Shaping an antibody against the PABC domain

The surface this antibody Fv covers on the PABC domain of human polyadenylate-binding protein 3 is mostly helical, with charged side chains set among hydrophobic ones. All structures and binding outcomes here come from computation, and none has been checked by experiment.

Target sequence: QETLTASRLASAPPQKQKQMLGERLFPLIQAMHPTLAGKITGMLLEIDNSELLYMLESPESLRSKVDEAVAVLQAHQA

Starting antibody: VH: QVQLVQSGAEVKKPGASVKVSCKAFGYTFTDHSIHWVRQAPGQGLEWVGWINPKNGNINYAQKFQGRVTMTRDTSISTAYMELSRLRSDDTAVYYCARHDVILDYFDIWGQGTMVTVSS VL: DIQMTQSPSSVSASVGDRVTIACRASESLGNWLNWYQQRPGKAPQLLIYAASKLQSGVPSRFSGSGSGTDFTLTINSLQPEDFATYYCQQHLIGRSTFGGGTKLEIK

Antibody residues carry H: or L: for the heavy or light chain and are numbered sequentially along each; target residues have no prefix. Initially, CDR-H1 and CDR-H2 gather around Glu46, CDR-H3 holds Lys39, and CDR-L3 lies against Gly38. Each candidate is compared with the parent sequence, the best design up to that point.

What happens with H:Ile102Lys, L:Trp32Phe and L:Gly94Val together? Result: Predicted affinity decreases sharply. In the parent, H:Ile102 rests against Val72 and His76, L:Trp32 against Lys39, and L:Gly94 grazes Gly42 and Leu45. The candidate yields no reliable complex, so misplaced charge and crowding are only possible explanations.

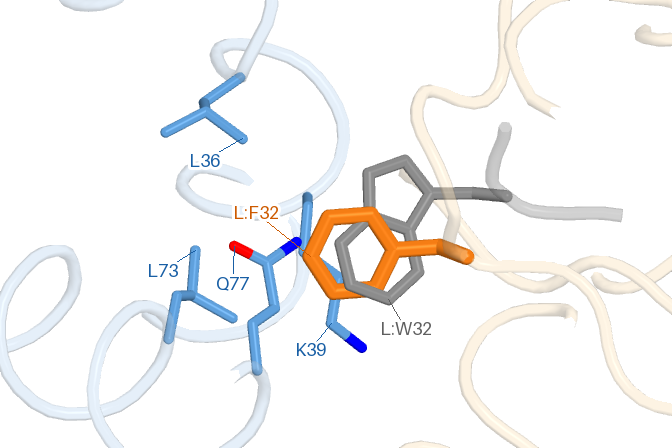
L:Trp32Phe near Leu36 and Lys39, with the old side chain gray, the new one orange and target residues blue. The close-ups each come from a single predicted structure, whose polar contacts are dashed; only those that persist from model to model count as bonds in the text.

How do H:Asn57His, H:Leu103Ala and L:Leu92Glu fare? Result: Predicted binding is about the same. The histidine trades hydrogen bonds to Glu46, Ile47 and Asp48 for one to the Asn49 backbone. H:Ala103 remains peripheral, while L:Glu92 keeps contact with Gly38 but loses Lys39.

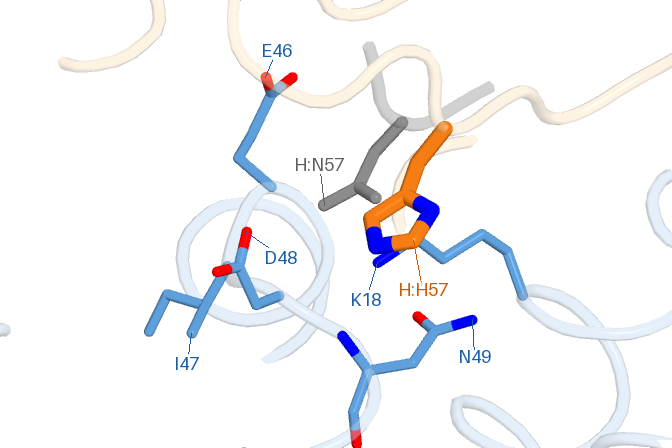
H:Asn57His beside Lys18, Asp48 and Asn49.

What does L:Gly30Ser do alone? Result: It is expected to make little difference. The glycine has no steady target contact and the serine only brushes Thr35, consistent with a position at the rim.

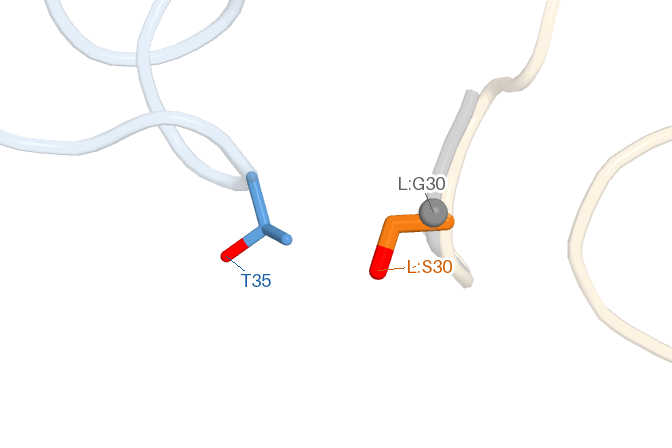
L:Gly30Ser beside Thr35.

What about H:Val101Met with L:Trp32Gln? Result: The pair is predicted to impair binding severely. It replaces a compact side chain against Met43 and Glu46 and an aromatic ring against Lys39. Without a dependable structure, neither change can be singled out.

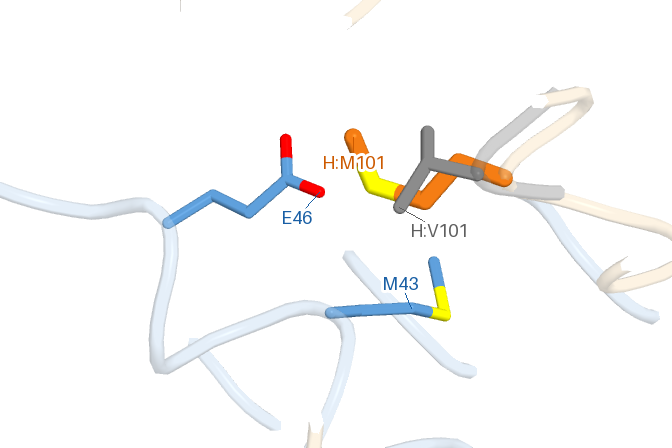
H:Val101Met near Met43 and Glu46.

How does L:Ile93Ser compare? Result: Predicted affinity is essentially unchanged. Serine gives up packing against Phe26, Gly38 and Thr41 but keeps the backbone-to-backbone hydrogen bond with Gly38, suggesting that a large side chain is optional here.

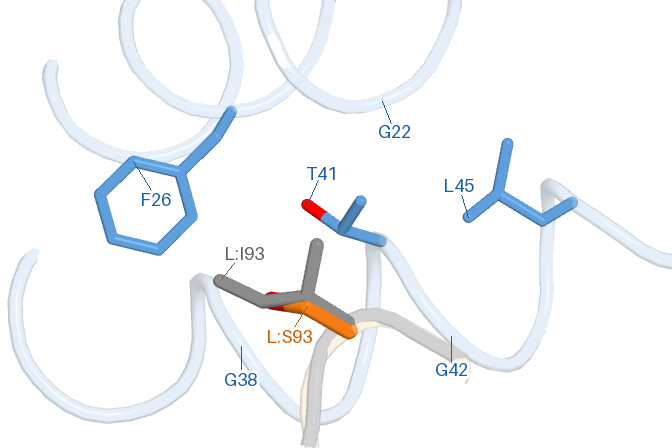
L:Ile93Ser near Phe26, Gly38 and Thr41.

What follows from H:Ile102Asp and H:Asp104Tyr? Result: The candidate underperforms badly in silico. No trustworthy complex emerges, but the changes put a charge where isoleucine meets Val72 and remove the carboxylate that pairs with Lys39. Either could be costly.

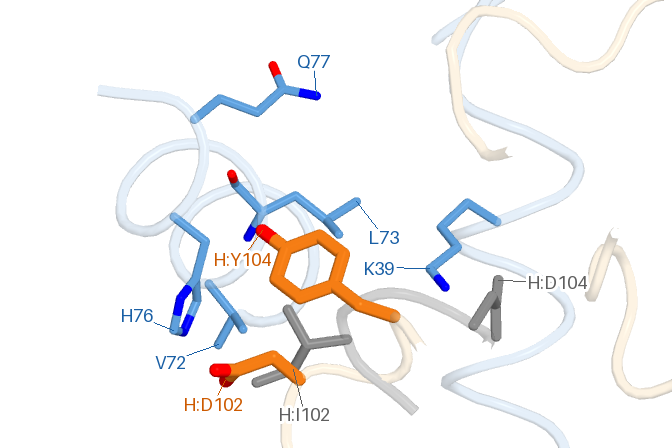
H:Ile102Asp and H:Asp104Tyr near Lys39, Val72 and His76.

Where do H:Asn59Gln and L:Ile93Leu lead? Result: They are expected to hurt binding slightly. Glutamine still meets Lys18, and leucine retains the isoleucine's partners. Nearby, H:Asn52 and H:Asn57 lose hydrogen bonds to Glu46, which may account for the dip.

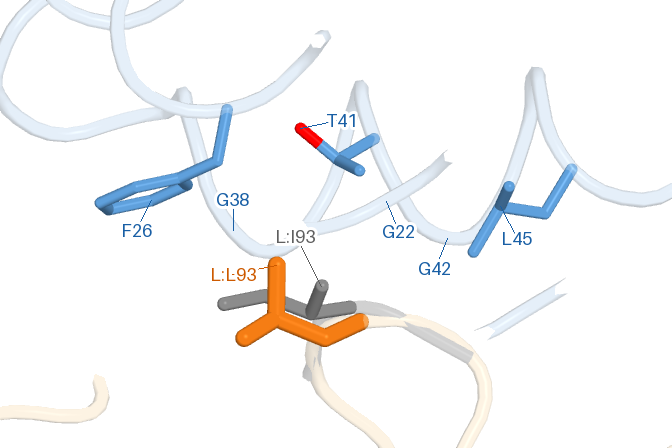
L:Ile93Leu near Phe26, Gly38 and Thr41.

What is the effect of H:Asn57Ser with H:Val101Ile? Result: Predicted affinity increases greatly, and this becomes the parent sequence. Serine drops the asparagine's hydrogen bonds to Glu46, Ile47 and Asp48. Isoleucine keeps the backbone bond to Lys39 and the packing against Met43 and Glu46. Its extra carbon may fill that space better, though the contacts do not explain the gain and neither change is tested alone.

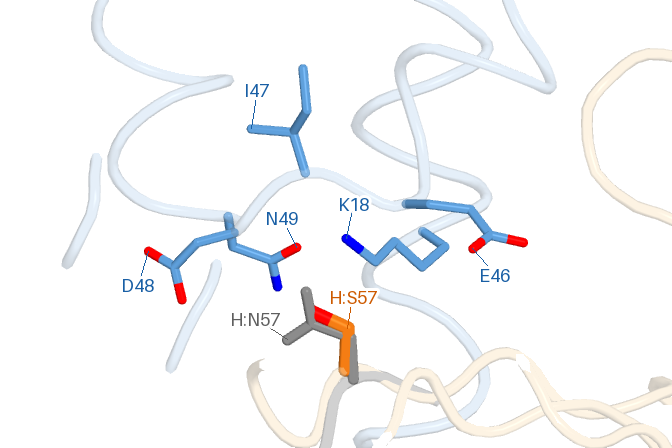
H:Asn57Ser near Lys18, Glu46, Ile47 and Asp48.

How do H:Asn59Trp and L:Trp32Asn perform? Result: The candidate roughly matches its parent in silico. H:Trp59 keeps Lys18, reaches Gln19 and Leu45, and hydrogen-bonds to the Gln15 backbone. Meanwhile, L:Asn32 lets go of Lys39, as does the H:Ile101 backbone, so gains and losses may cancel.

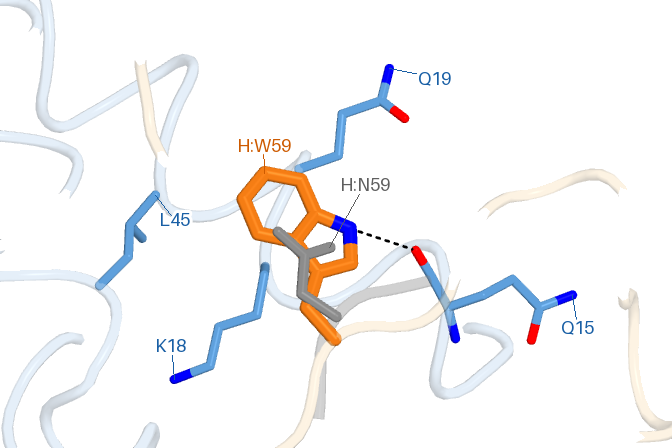
H:Asn59Trp among Gln15, Lys18, Gln19 and Leu45.

What comes of H:Ile101Trp, H:Asp104Tyr and L:Lys53His? Result: They are expected to hurt binding greatly. No convincing bound arrangement is found. L:Lys53 only skims Gln77 in the parent, so the likelier trouble is added bulk by Met43 or loss of the Lys39 salt bridge.

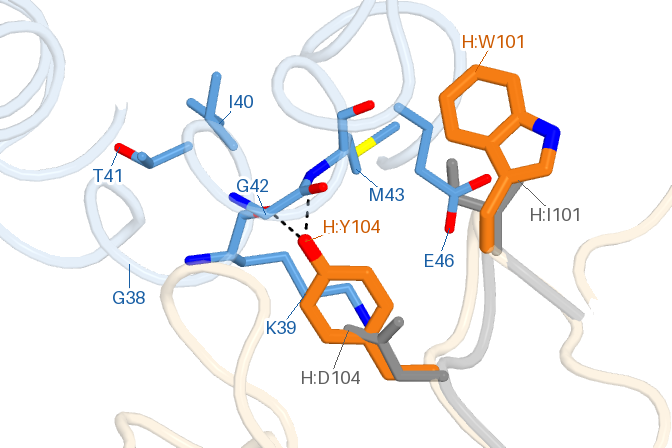
H:Asp104Tyr and H:Ile101Trp near Lys39, Met43 and Glu46.

What if H:Ser57Asn accompanies L:Ile93Arg? Result: Predicted affinity decreases. Asparagine recovers its hydrogen bonds to Glu46, Ile47 and Asp48, while arginine keeps Phe26 and Gly38 but loses Thr41. Either change could be responsible, but extra hydrogen bonds clearly do not guarantee a better prediction.

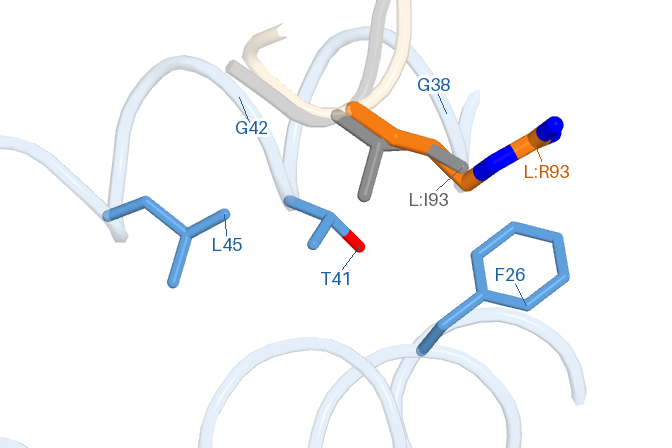
L:Ile93Arg near Phe26, Gly38 and Thr41.

How does the trio H:Ser57Met, H:Ile58Leu and H:Asp104Gln do? Result: It underperforms by a wide margin in silico. The changes enlarge a side chain near Asp48, reshape one against Pro14 and neutralize the partner of Lys39. The modelled complex is too uncertain to show which matters.

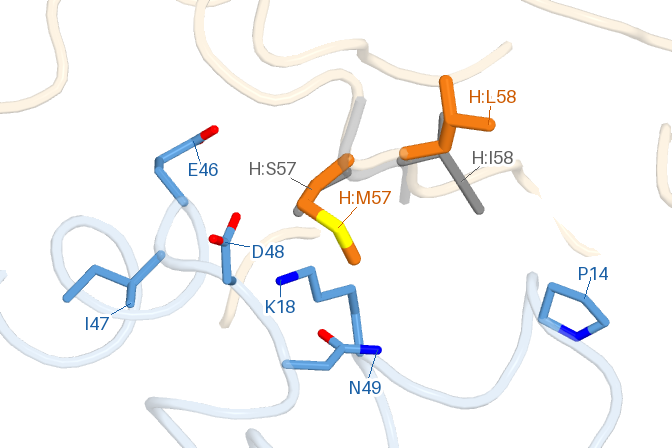
H:Ser57Met and H:Ile58Leu near Pro14, Lys18 and Asp48.

What does H:Asp104Asn do by itself? Result: It is predicted to improve binding and joins the parent sequence. The salt bridge to Lys39 becomes a hydrogen bond, and the packing stays. A short, neutral amide apparently suits this lysine, though the contacts do not show why it comes out ahead.

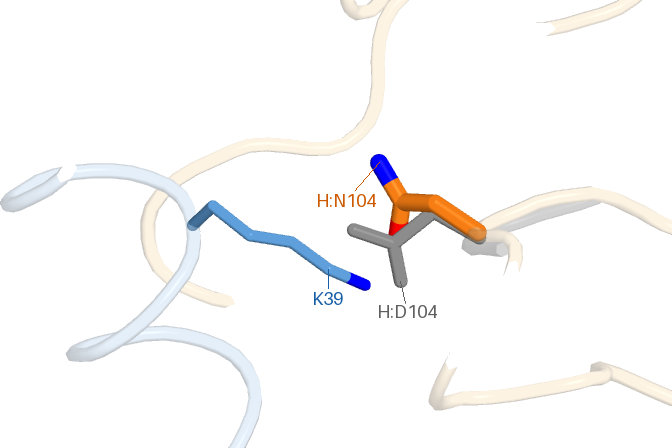
H:Asp104Asn beside Lys39.

What about H:Ile58Glu, H:Ile101Leu and H:Asn104Tyr? Result: Predicted affinity decreases steeply. The antibody cannot be placed with confidence. A charge beside Pro14, altered branching against Met43 and a large ring at Lys39 are all possible causes.

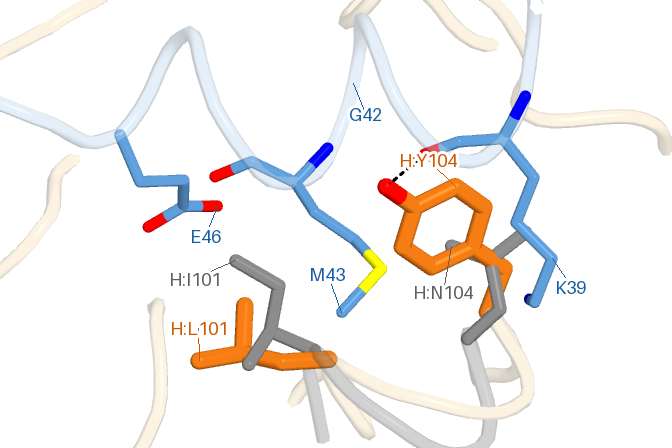
H:Asn104Tyr and H:Ile101Leu near Lys39, Met43 and Glu46.

How do H:Asn55Trp and H:Asn104Tyr compare with the parent? Result: They are predicted to impair binding strongly. Tryptophan exchanges a hydrogen bond to the Glu46 backbone for packing against Ile47 and Asp48. Tyrosine extends from Lys39 to Gly42 and Met43, but H:Ile101 loses its backbone bond to Lys39. The rings may be displacing more useful contacts than they add.

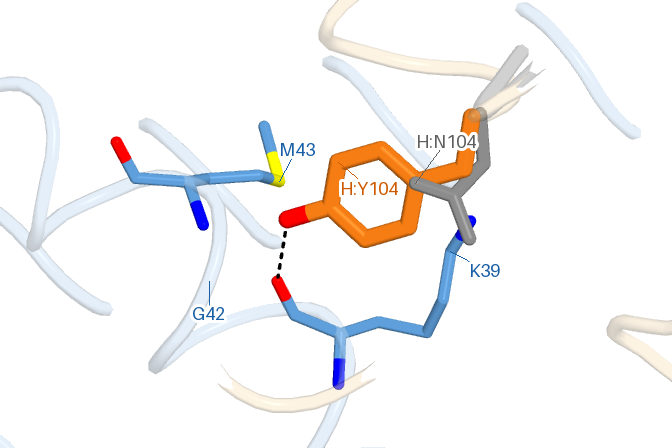
H:Asn104Tyr near Lys39, Gly42 and Met43.

What happens with H:Asp31Lys, H:Asn104Asp and L:Ile93Met? Result: The candidate outperforms the parent sequence in silico and replaces it. Aspartate restores the Lys39 salt bridge, methionine keeps the contacts with Phe26, Gly38 and Thr41, and H:Lys31, like the aspartate it replaces, has no steady partner. Since H:Asn104 is favored in isolation, the gain plausibly comes from methionine's flexible fit or a longer-range effect of the lysine's charge.

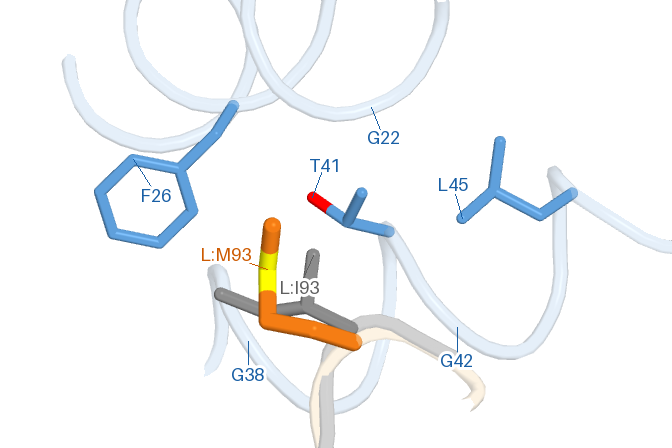
L:Ile93Met near Phe26, Gly38 and Thr41.

Where do H:Asn55Ser, H:Ser57Lys and H:Ile101Phe lead? Result: They are expected to hurt binding severely. No reliable structure is available to explain it. Serine may fall short of the Glu46 backbone, the new lysine may repel Lys18, or phenylalanine may crowd Met43.

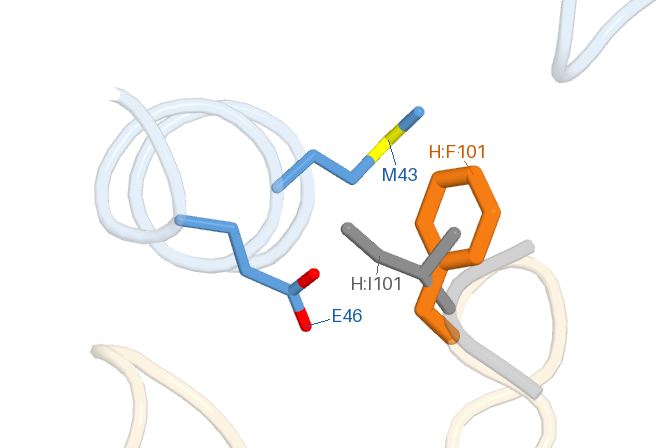
H:Ile101Phe near Met43 and Glu46.

The best design overall carries H:Asp31Lys, H:Asn57Ser, H:Val101Ile and L:Ile93Met. It far outperforms the starting antibody in silico, and its interface is modelled with confidence.

Final antibody: VH: QVQLVQSGAEVKKPGASVKVSCKAFGYTFTKHSIHWVRQAPGQGLEWVGWINPKNGSINYAQKFQGRVTMTRDTSISTAYMELSRLRSDDTAVYYCARHDIILDYFDIWGQGTMVTVSS VL: DIQMTQSPSSVSASVGDRVTIACRASESLGNWLNWYQQRPGKAPQLLIYAASKLQSGVPSRFSGSGSGTDFTLTINSLQPEDFATYYCQQHLMGRSTFGGGTKLEIK

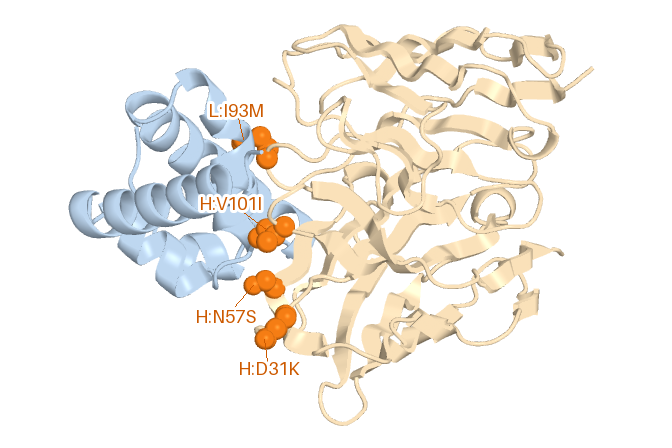
The final complex, with the target pale blue, the antibody pale orange and side chains that differ from the start as orange spheres.

The predictions favor a binder that holds both Glu46 and Lys39. Around Glu46, that means hydrogen bonds from the polar H:Ser33, H:Asn52, H:Asn55 and H:His99, with H:Trp50 packed alongside. Lys39 takes backbone hydrogen bonds from H:Ile101 and H:Ile102, packing from L:Trp32 and L:Leu92, and a short polar partner, aspartate or asparagine, at H:104.

They also favor a beta-branched hydrophobic residue at H:101 against Met43, best seen as isoleucine paired with a small serine at H:57, and keeping H:Ile102 against Val72 and His76. L:93 is more tolerant: its backbone bond to Gly38 survives every change tried, and the best design has methionine there.

The changes to avoid are charge at H:102, tyrosine at H:104, and leucine, methionine or aromatic rings at H:101. Each appears only alongside other changes, so individual blame is uncertain, but every candidate carrying one is predicted to bind far more weakly than its parent.